User: The surface this binder covers on its target, an odorant binding protein from Cossinae, is mostly helical and largely nonpolar, with a few polar and charged residues mixed in. The binder is a 66-residue minibinder. I want to go through a set of changes to it, one mutant at a time. Here are the sequences.

Target sequence: MYYLIVFSFILSLAYTKSAQQVIRLEPDVNSRLLPIITQCVSETGSDPSIVLELSSMKISNEEQFKKFVYCGFTKSDLTTAEGHWKIEKALQFYPKTVEIAPLQKAMESCNKESGQDPADTTFKIFKCFIKRTPVLISF

Starting binder sequence: MSEAIKEEIEEFEEMLEEAKKKGNKEAEEGIEIFFRLFKEYYEVNPENEEEAIKYFELFKEIFSKQ

Modelled complex:
């Protein structure tokens, strides 16, 4: 009896690790990011390692990170003037091998967030999406 | 591969080695990501060599302020 309970608990710990897939973008999409990332690092005075924080959410400076993300989303035409995500455009970044429906659902759920200003709104949606998305992007 | 691009690649390698000597893991990883993006940009846009060099020079300027 206790053996089965302990074994079940161990198995549930093994399955609590996220089932999020990590993918790389297609080279032609990824190549469009170089000018955007370079320009946004320059404009916000960010350390180039900030791109690692996009996928890990280990944010060392939240104010700097908000500015960088908003810069990148704006230059990519991914946000409205109010800071909400343009979901159809955001979905176009993903390779055809990725199932769109669960991505779209996660984006729609998170796009209901609102913040103090457009950059804060975009950031809150980003934080929400990273937790709910089945797919994380690696550079 | 042009000589100018070879020089950029060598400079990336030097920047990476300097970051390793300082023990700055965040900078090391950031330089590696930028190097991959630079290579992919050039592979997709080989005719845009001057543009690629421009982005590298901007990135180098950013790092010199760190």
């Amino acid at each position: 009896m206790y053996y089965l309970i302990v074994f079940s608990f161990i198995l549930s710990l093994a399955y609590t690790k996220s089932a999020q897939q990590v993918i790389r973008l297609e080279p032609d999409v990824n190549s469009r990011l170089l000018p955007i990332i370079t320009q946004c690092v320059s404009e916000t005075g960010s350390d180039p390692s900030i791109v690692l924080e996009l996928s890990s959410m280990k944010i060392s400076n939240e104010e700097q990170f908000k500015k960088f993300v908003y810069c990148g989303f704006t230059k990519s035409d991914l946000t409205t003037a109010e800071g909400h995500w343009k979901i159809e455009k955001a979905l176009q970044f993903y390779p055809k091998t990725v199932e769109i429906a669960p991505l779209q659902k996660a984006m729609e759920s998170c796009n209901k967030e609102s913040g103090q200003d457009p950059a804060d709104t975009t950031f809150k949606i980003f934080k929400c999406f990273i937790k709910r998305t089945p797919v994380l992007i690696s550079f | 591969m042009s000589e100018a691009i070879k020089e950029e690649i060598e400079e990336f390698e030097e920047m990476l080695e300097e970051a390793k000597k300082k023990g700055n893991k965040e900078a090391e990883e950031g330089i590696e990501i930028f190097f991959r993006l630079f290579k992919e940009y050039y592979e997709v846009n080989p005719e845009n060599e001057e543009e690629a060099i421009k982005y590298f020079e901007l990135f180098k300027e950013i790092f010199s302020k760190q």

What does the starting interface look like, and where do the verdicts come from?

Advisor: Helices 2 and 3 of the binder make the contact. From helix 2, the binder's Phe34, Leu37 and Tyr41 all reach the target's Leu34, while Ile33 rests on Val51 and Leu52. The binder's Glu40 pairs with the target's Arg24 and hydrogen-bonds to Asn30. From helix 3, Tyr55 covers Leu34, Pro35 and Thr38, and Ile62 covers Val41 and Ser42. Structures and verdicts alike are computed, not measured: a model predicts each interface and scores it for binding. I call the best design so far the template, and a mutant replaces it only if it is predicted to be better.

User: Start with the binder's Leu37, in helix 2, and Asn45, in the loop after it. What happens with aspartate in place of Leu37 and arginine in place of Asn45?

Advisor: This mutant is a poorer predicted binder, so the template stays as it is. Leu37 sits against the target's Leu34, and Asn45 only grazes Ser31. With both changes the model no longer settles on a reliable interface, so there are no new contacts to read. A negative charge probably suits the nonpolar surface near Leu34 badly, but the pair doesn't show how much arginine 45 contributes.

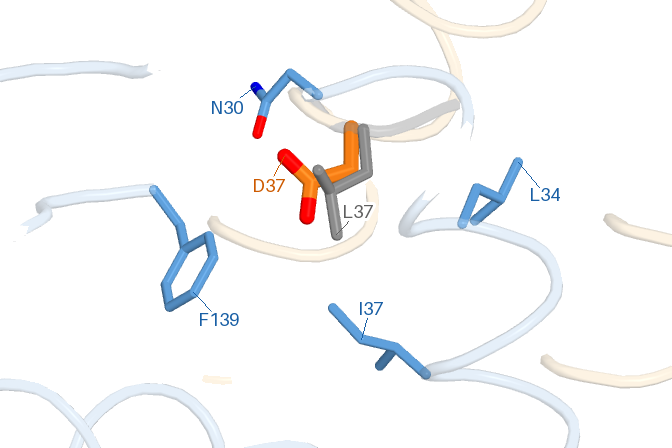
Aspartate (orange) in place of the binder's Leu37 (gray), laid onto the earlier pose, near the target's Asn30, Leu34, Ile37 and Phe139 (blue). Only one of the repeated predictions is pictured each time, with dashes for its possible hydrogen bonds; the text counts only contacts that most of the models share.

User: Now two tyrosines: leucine in place of Tyr41 in helix 2, and isoleucine in place of Tyr55 in helix 3.

Advisor: Predicted binding is poorer again, and neither change is kept. Tyr41 lies on the target's Ser31, Leu34 and Pro35, and Tyr55 covers Leu34, Pro35 and Thr38. Without both, the predicted interface is unreliable. The mutant loses two aromatic rings from neighboring contacts, which may be the cause, though the result can't be assigned to either position.

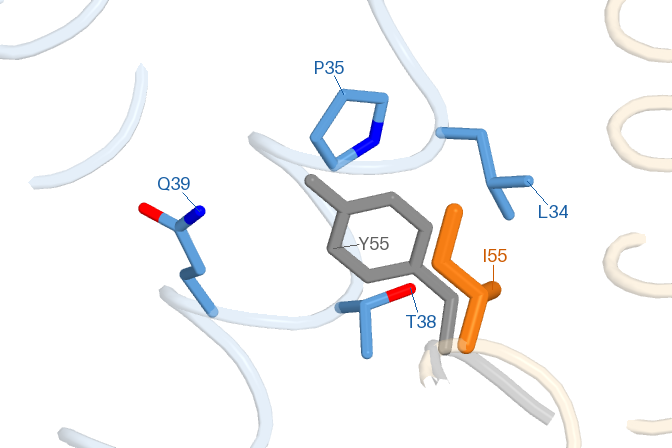
Isoleucine in place of the binder's Tyr55, laid onto the earlier pose, near the target's Leu34, Pro35, Thr38 and Gln39.

User: Near the end of helix 2, Val44 touches the target's Pro27, Asp28 and Ser31. What does alanine in place of Val44 do?

Advisor: Very little: the mutant is about as good a predicted binder as the template, which therefore stays. The smaller alanine keeps only a light touch on Ser31. Since most of the contact goes and the prediction hardly moves, valine's packing here seems to add little.

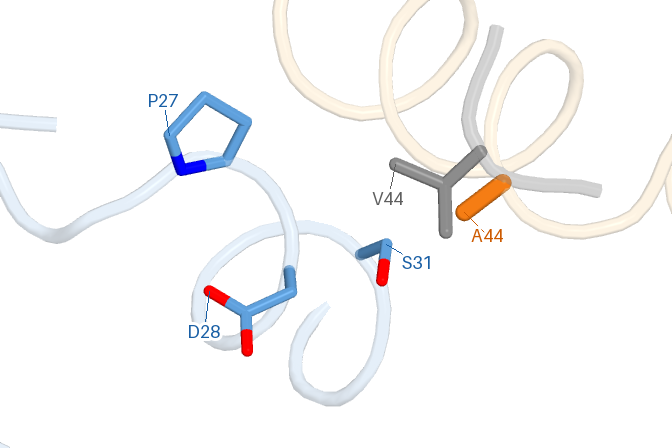
Alanine in place of the binder's Val44, near the target's Pro27, Asp28 and Ser31.

User: At the binder's last residue, Gln66, the template only brushes the target's Asp47. How does histidine in place of Gln66 do?

Advisor: It comes out level with the template in predicted binding, so glutamine stays. Histidine hydrogen-bonds to Asp47 and also rests on Pro48. That is more contact than glutamine makes, and the contacts don't explain why it brings no predicted gain.

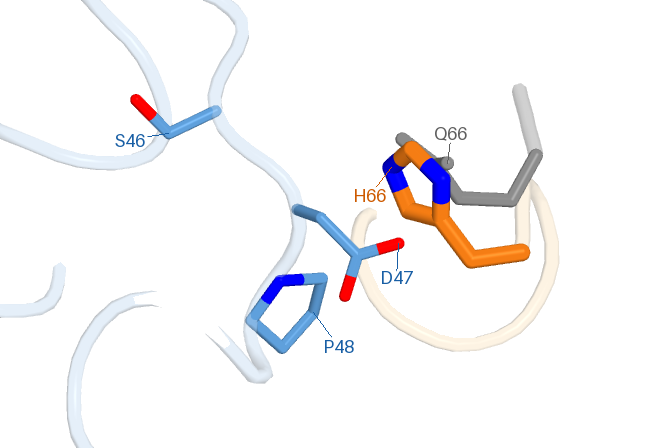
Histidine in place of the binder's Gln66, near the target's Ser46, Asp47 and Pro48.

User: Back to position 41, this time alone: arginine in place of Tyr41.

Advisor: That mutant is a poorer predicted binder, and Tyr41 remains. The tyrosine's contacts with the target's Ser31, Leu34 and Pro35 have no readable replacement, because the model finds no dependable placement for the mutant. Here a single change is enough to do the damage. A likely reason is that a charged side chain is a poor substitute for an aromatic ring beside Leu34 and Pro35.

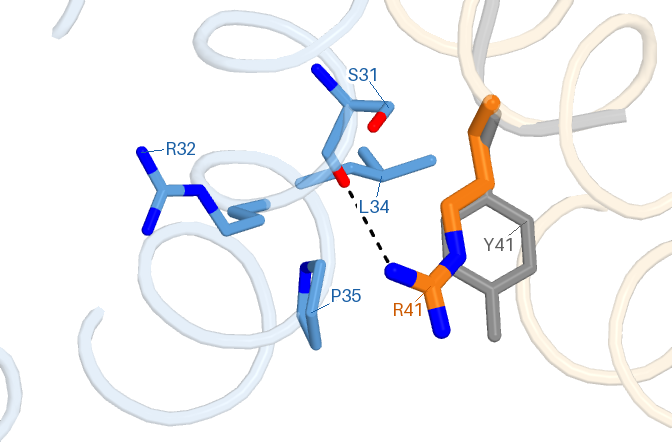
Arginine in place of the binder's Tyr41, near the target's Ser31, Arg32, Leu34 and Pro35.

User: Glu29, in helix 2, leans on the target's Leu52. Would leucine in place of Glu29 suit that neighbor?

Advisor: The prediction is about even, and the template is unchanged. Leucine looks like a natural partner for Leu52, yet it holds no steady contact with the target in the model. So the swap gives up a modest contact without gaining one, which fits a result that barely moves.

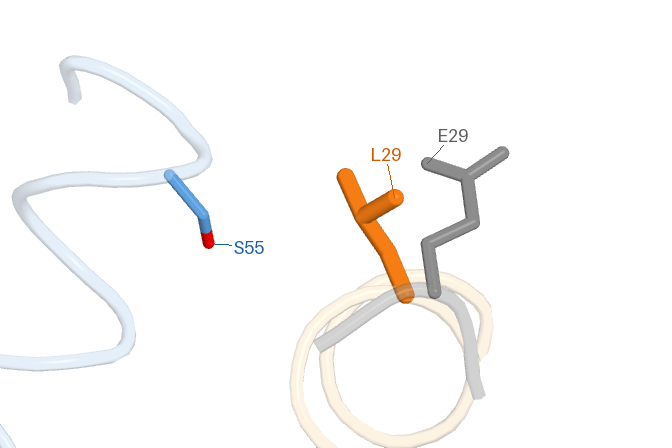
Leucine in place of the binder's Glu29, with the old binder laid onto the new pose, near the target's Ser55.

User: Leu37 was changed earlier together with Asn45. What about arginine in place of Leu37 and nothing else?

Advisor: It makes a poorer predicted binder, so Leu37 stays. The leucine's contact with the target's Leu34 is gone, and the model can't place the mutant with confidence. Aspartate, tried here in a pair, and arginine, tried alone, carry opposite charges and both do badly. That suggests the trouble is charge itself on this nonpolar surface, whatever its sign.

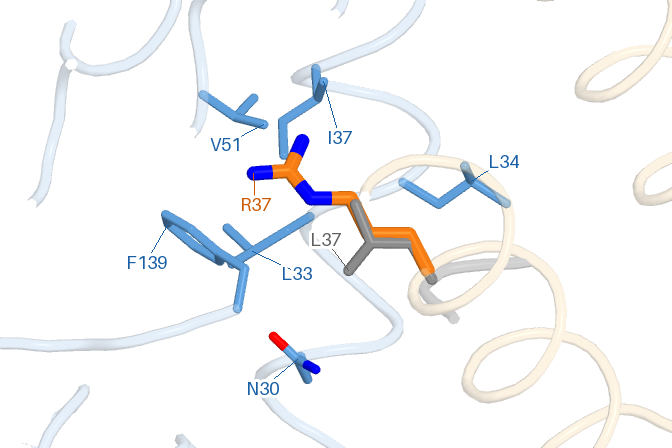
Arginine in place of the binder's Leu37, laid onto the earlier pose, near the target's Asn30, Leu33, Leu34, Ile37, Val51 and Phe139.

User: Next, a pair across the two helices: lysine in place of Tyr41 and valine in place of Ile62.

Advisor: Predicted binding drops, and both original residues stay. Tyr41 covers the target's Ser31, Leu34 and Pro35, and Ile62 covers Val41 and Ser42, but the mutant has no trustworthy interface to compare. Lysine, like arginine before it, puts a positive charge where the tyrosine was, which is the likelier problem. The pair can't prove that valine 62 is harmless.

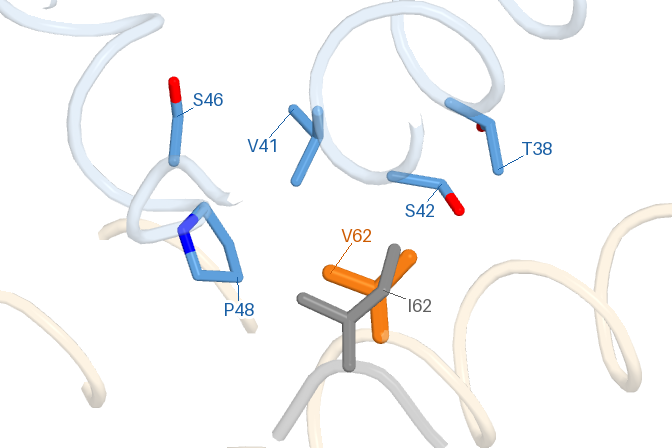
Valine in place of the binder's Ile62, near the target's Thr38, Val41, Ser42, Ser46 and Pro48.

User: Then take valine in place of Ile62 again, now with glutamine in place of Glu40.

Advisor: This one is roughly equal to the template as a predicted binder, and neither change is carried forward. Glu40 gives up its salt bridge with the target's Arg24, but glutamine keeps the hydrogen bond to Asn30 and also touches Pro27. Valine 62 moves from Val41 and Ser42 to Pro48 and Ser49, and the binder's Arg36 gains contact with Phe139. Losses and gains may simply offset each other.

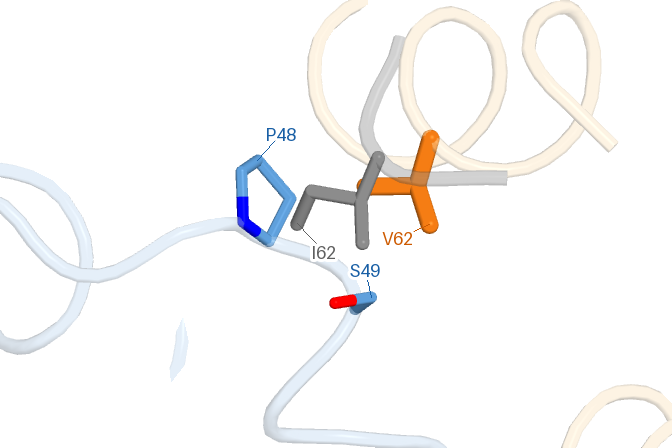
Valine in place of the binder's Ile62, with the old binder laid onto the new pose, near the target's Pro48 and Ser49.

User: What about tryptophan in place of Phe34, in helix 2, along with leucine in place of Ile62?

Advisor: This mutant is a better predicted binder and becomes the template, so Trp34 and Leu62 are carried forward. Phe34 touches only the target's Leu34. Tryptophan reaches Leu34, Ile37, Thr38, Val41, Pro48 and Val51, and its side chain hydrogen-bonds to the backbone of Pro48. Leucine 62 keeps the old contacts with Val41 and Ser42. The larger aromatic surface is the plausible source of the gain, though the two changes arrive together.

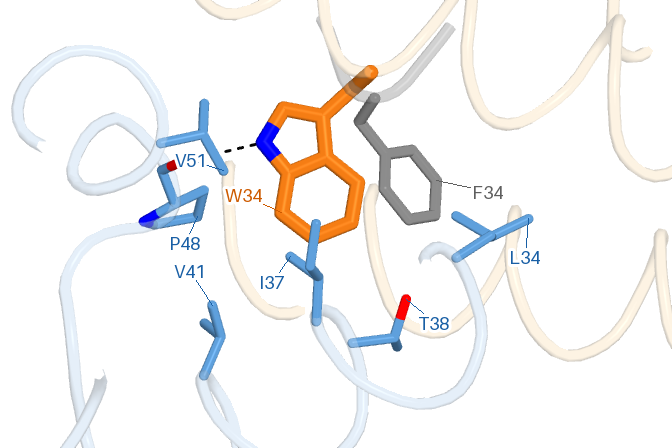
Tryptophan in place of the binder's Phe34, near the target's Leu34, Ile37, Thr38, Val41, Pro48 and Val51.

User: On the new template, Ile33 touches the target's Val51, Leu52 and Phe139. How does its close relative do, leucine in place of Ile33?

Advisor: It is a poorer predicted binder, so isoleucine stays. Oddly, leucine touches the same three residues, and the binder's Phe59 and its neighbors give no obvious clue; Phe63 even gains contact with Pro48. The contacts don't account for the drop. All one can say is that the model prefers isoleucine's shape here.

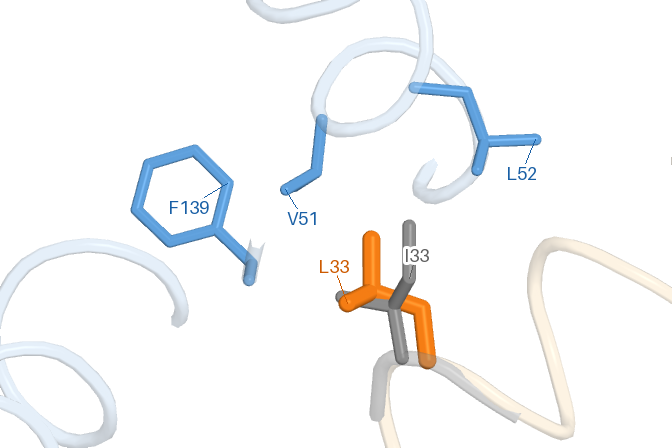
Leucine in place of the binder's Ile33, near the target's Val51, Leu52 and Phe139.

User: Does position 34 need an aromatic residue? Try isoleucine in place of Trp34.

Advisor: Predicted binding gets worse, and Trp34 is retained. Isoleucine is left with a faint touch on the target's Val51. The binder's Phe59 moves onto Leu34, Ile37 and Thr38, but that doesn't make up the difference, and Gln66 lets go of Pro48. The smaller side chain probably can't cover what tryptophan covers.

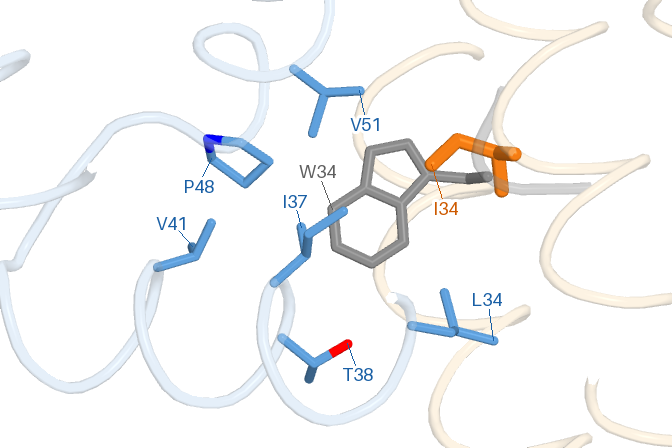
Isoleucine in place of the binder's Trp34, near the target's Leu34, Ile37, Thr38, Val41, Pro48 and Val51.

User: And a pair in the same helix: alanine in place of Glu29 and glycine in place of Trp34?

Advisor: The result is a poorer predicted binder, and the template holds. Glu29's contact with the target's Leu52 and all of Trp34's contacts lose their readable counterparts, since the predicted interface is no longer reliable. Glycine has no side chain to cover the nonpolar surface, which is the likelier cause. Alanine 29 isn't tested separately.

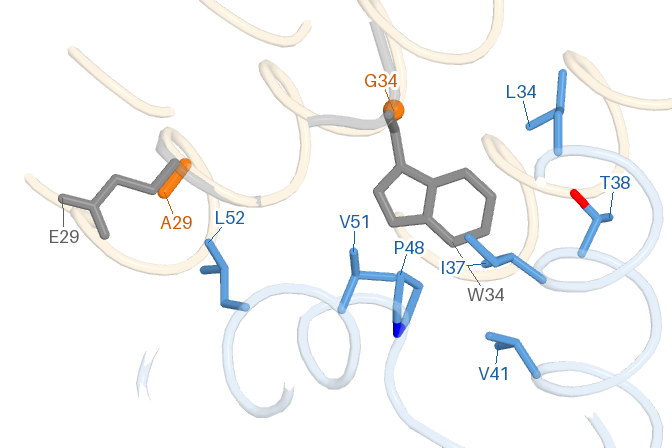
Glycine in place of the binder's Trp34 and alanine in place of Glu29, near the target's Leu34, Ile37, Thr38, Val41, Pro48, Val51 and Leu52.

User: Methionine is long and flexible. Does methionine in place of Trp34 do the job?

Advisor: No, it too is a poorer predicted binder, and tryptophan stays. Methionine only skims the target's Leu34 and Val51. Elsewhere, the binder's Glu26 loses a hydrogen bond to Ser49 and Gln66 loses its contact with Pro48. Being nonpolar is apparently not enough at this position; the broad aromatic ring seems to matter.

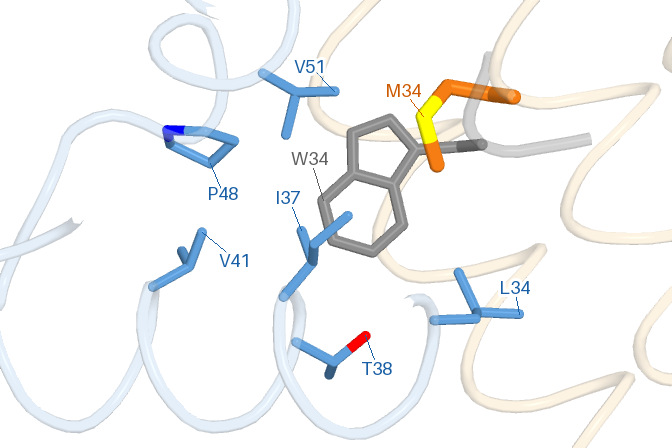
Methionine in place of the binder's Trp34, near the target's Leu34, Ile37, Thr38, Val41, Pro48 and Val51.

User: Away from the helices, consider histidine in place of Asn45 and arginine in place of Gln66.

Advisor: The two changes leave predicted binding about where it was, and neither is kept. Histidine 45 grazes the target's Ser31, just as asparagine does. Arginine 66 keeps glutamine's contacts with Asp47 and Pro48 and adds a salt bridge to Asp47, as opposite charges allow. Meanwhile the binder's Val44 loses contact with Asp28. The added salt bridge brings no visible predicted benefit.

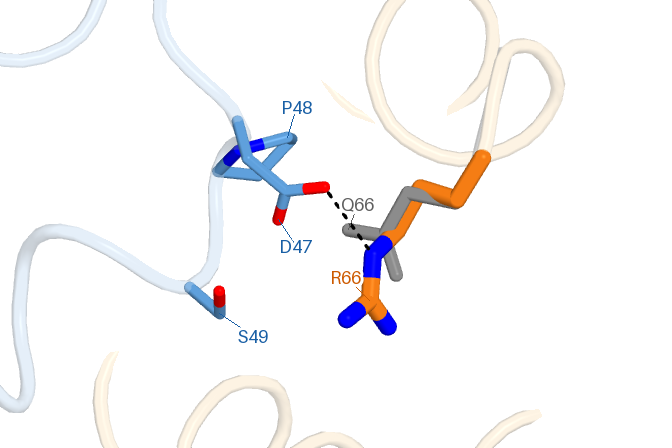
Arginine in place of the binder's Gln66, near the target's Asp47, Pro48 and Ser49.

User: In helix 2, Gly30 barely meets the target's Leu52, and Leu37 still sits on Leu34. What do valine in place of Gly30 and phenylalanine in place of Leu37 do together?

Advisor: Together they give a better predicted binder, and both enter the template. Valine 30 now contacts the target's Ser49 and Leu52. Phenylalanine 37 spreads over Asn30, Leu33, Leu34, Ile37 and Phe139. Some contacts go: Glu26 to Ser49, Ile33 to Leu52 and Gln66 to Pro48. The extra nonpolar surface likely outweighs them, but the pair doesn't show which change matters more.

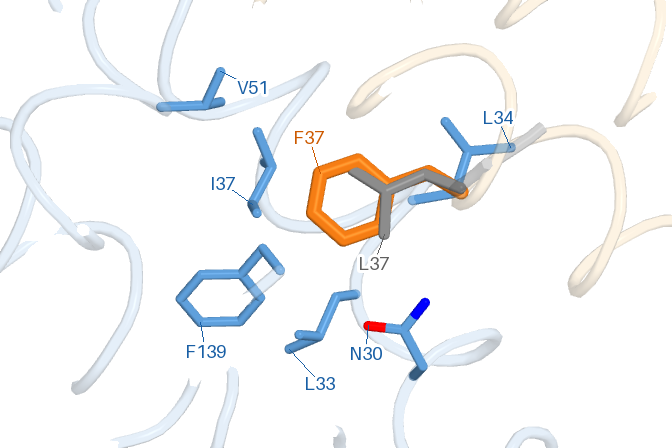
Phenylalanine in place of the binder's Leu37, near the target's Asn30, Leu33, Leu34, Ile37, Val51 and Phe139.

User: With Val30 and Phe37 in place, return to helix 3: asparagine in place of Tyr55.

Advisor: This is a better predicted binder, and Asn55 joins the template. The contacts don't make the reason plain. Asparagine still touches the target's Leu34 and Pro35 but gives up Thr38. Around it, the binder's Val30 gains Pro48, while Trp34 gains a hydrogen bond to Thr38 but loses its packing on Leu34 and Thr38 and its bond to the backbone of Pro48. Nothing in that exchange clearly favors asparagine.

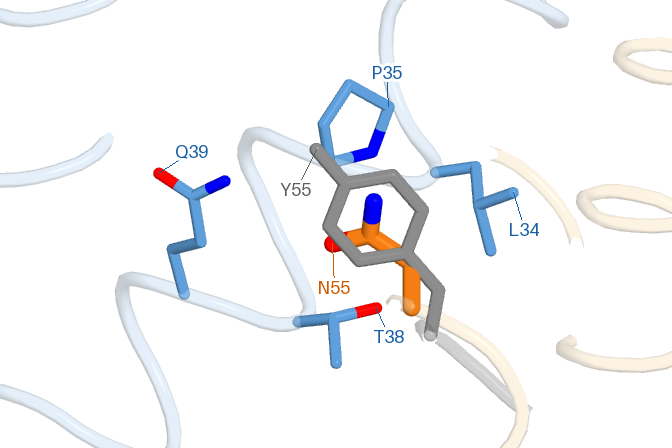
Asparagine in place of the binder's Tyr55, near the target's Leu34, Pro35, Thr38 and Gln39.

User: Try glycine in place of Trp34 on this template, with lysine in place of Glu51 at helix 3.

Advisor: The mutant is a far poorer predicted binder, and both template residues stay. Trp34 covers the target's Ile37, Val41, Pro48 and Val51 and hydrogen-bonds to Thr38, whereas Glu51 only skims Pro35 and Gln39. The mutant's interface can't be placed with confidence. Losing the large tryptophan side chain is the likelier cause, though lysine 51 may add to it.

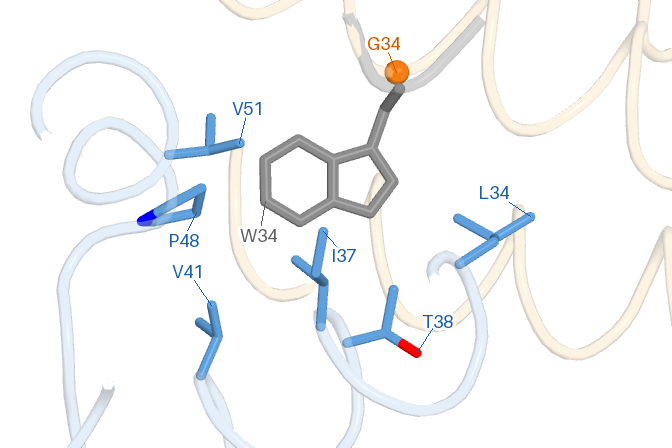
Glycine in place of the binder's Trp34, near the target's Leu34, Ile37, Thr38, Val41, Pro48 and Val51.

User: In the current template, Glu40 touches the target's Pro27 and Asn30 and hydrogen-bonds to Asn30. What does the shorter acid do, aspartate in place of Glu40?

Advisor: Aspartate makes a better predicted binder, and it is carried forward. It keeps the negative charge, the hydrogen bond to the target's Asn30 and the contact with Pro27, while its other packing contact shifts from Asn30 to Ser31. Perhaps the shorter side chain simply fits better here, but so small a change in contacts explains the gain only in part.

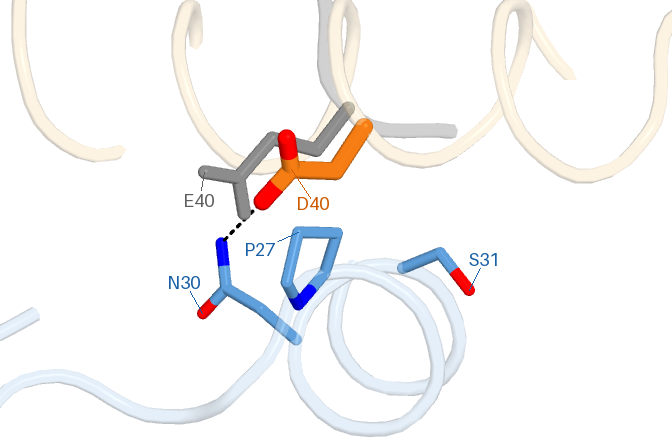
Aspartate in place of the binder's Glu40, near the target's Pro27, Asn30 and Ser31.

User: So which design is the best overall?

Advisor: It is this last mutant, predicted to bind far better than the starting design, with an interface the model places confidently. It carries Val30, Trp34, Phe37, Asp40, Asn55 and Leu62.

Final binder sequence: MSEAIKEEIEEFEEMLEEAKKKGNKEAEEVIEIWFRFFKDYYEVNPENEEEAIKNFELFKELFSKQ

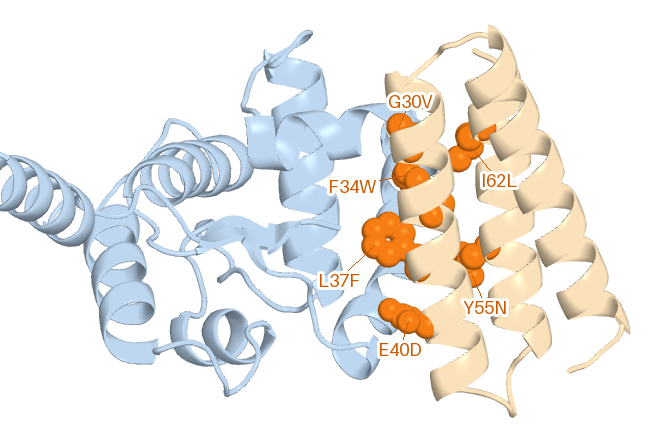
The whole final complex, with the target in pale blue, the binder in pale orange and the side chains that differ from the start as orange spheres.

User: What does this target want from a binder, then?

Advisor: The predictions favor a helix 2 that lays broad nonpolar side chains on the target. Position 34 is the clearest case: tryptophan covers Ile37, Val41, Pro48 and Val51, and isoleucine or methionine alone does worse, as does glycine in both pairs that include it. Position 37 wants a nonpolar residue. Phenylalanine is in the best design, though it arrived with valine 30, so the credit is shared. Position 41 favors tyrosine over arginine, and the pairs with leucine or lysine there also do worse. At 33, isoleucine beats leucine for reasons the contacts don't show.

Position 40 favors a side chain that can hydrogen-bond to the target's Asn30, with aspartate ahead of glutamate. In helix 3, a nonpolar residue suits position 62, but no change there was tested alone. Asparagine is favored at 55 in the later template, without a clear explanation.

What to avoid is charge at 37 or 41, and a small or slender side chain at 34. Changes at 29, 44 and 66 matter little when made alone, so extra contacts at position 66 are no promise of stronger predicted binding. All of this describes what the model prefers; whether any of these designs really binds is still unknown.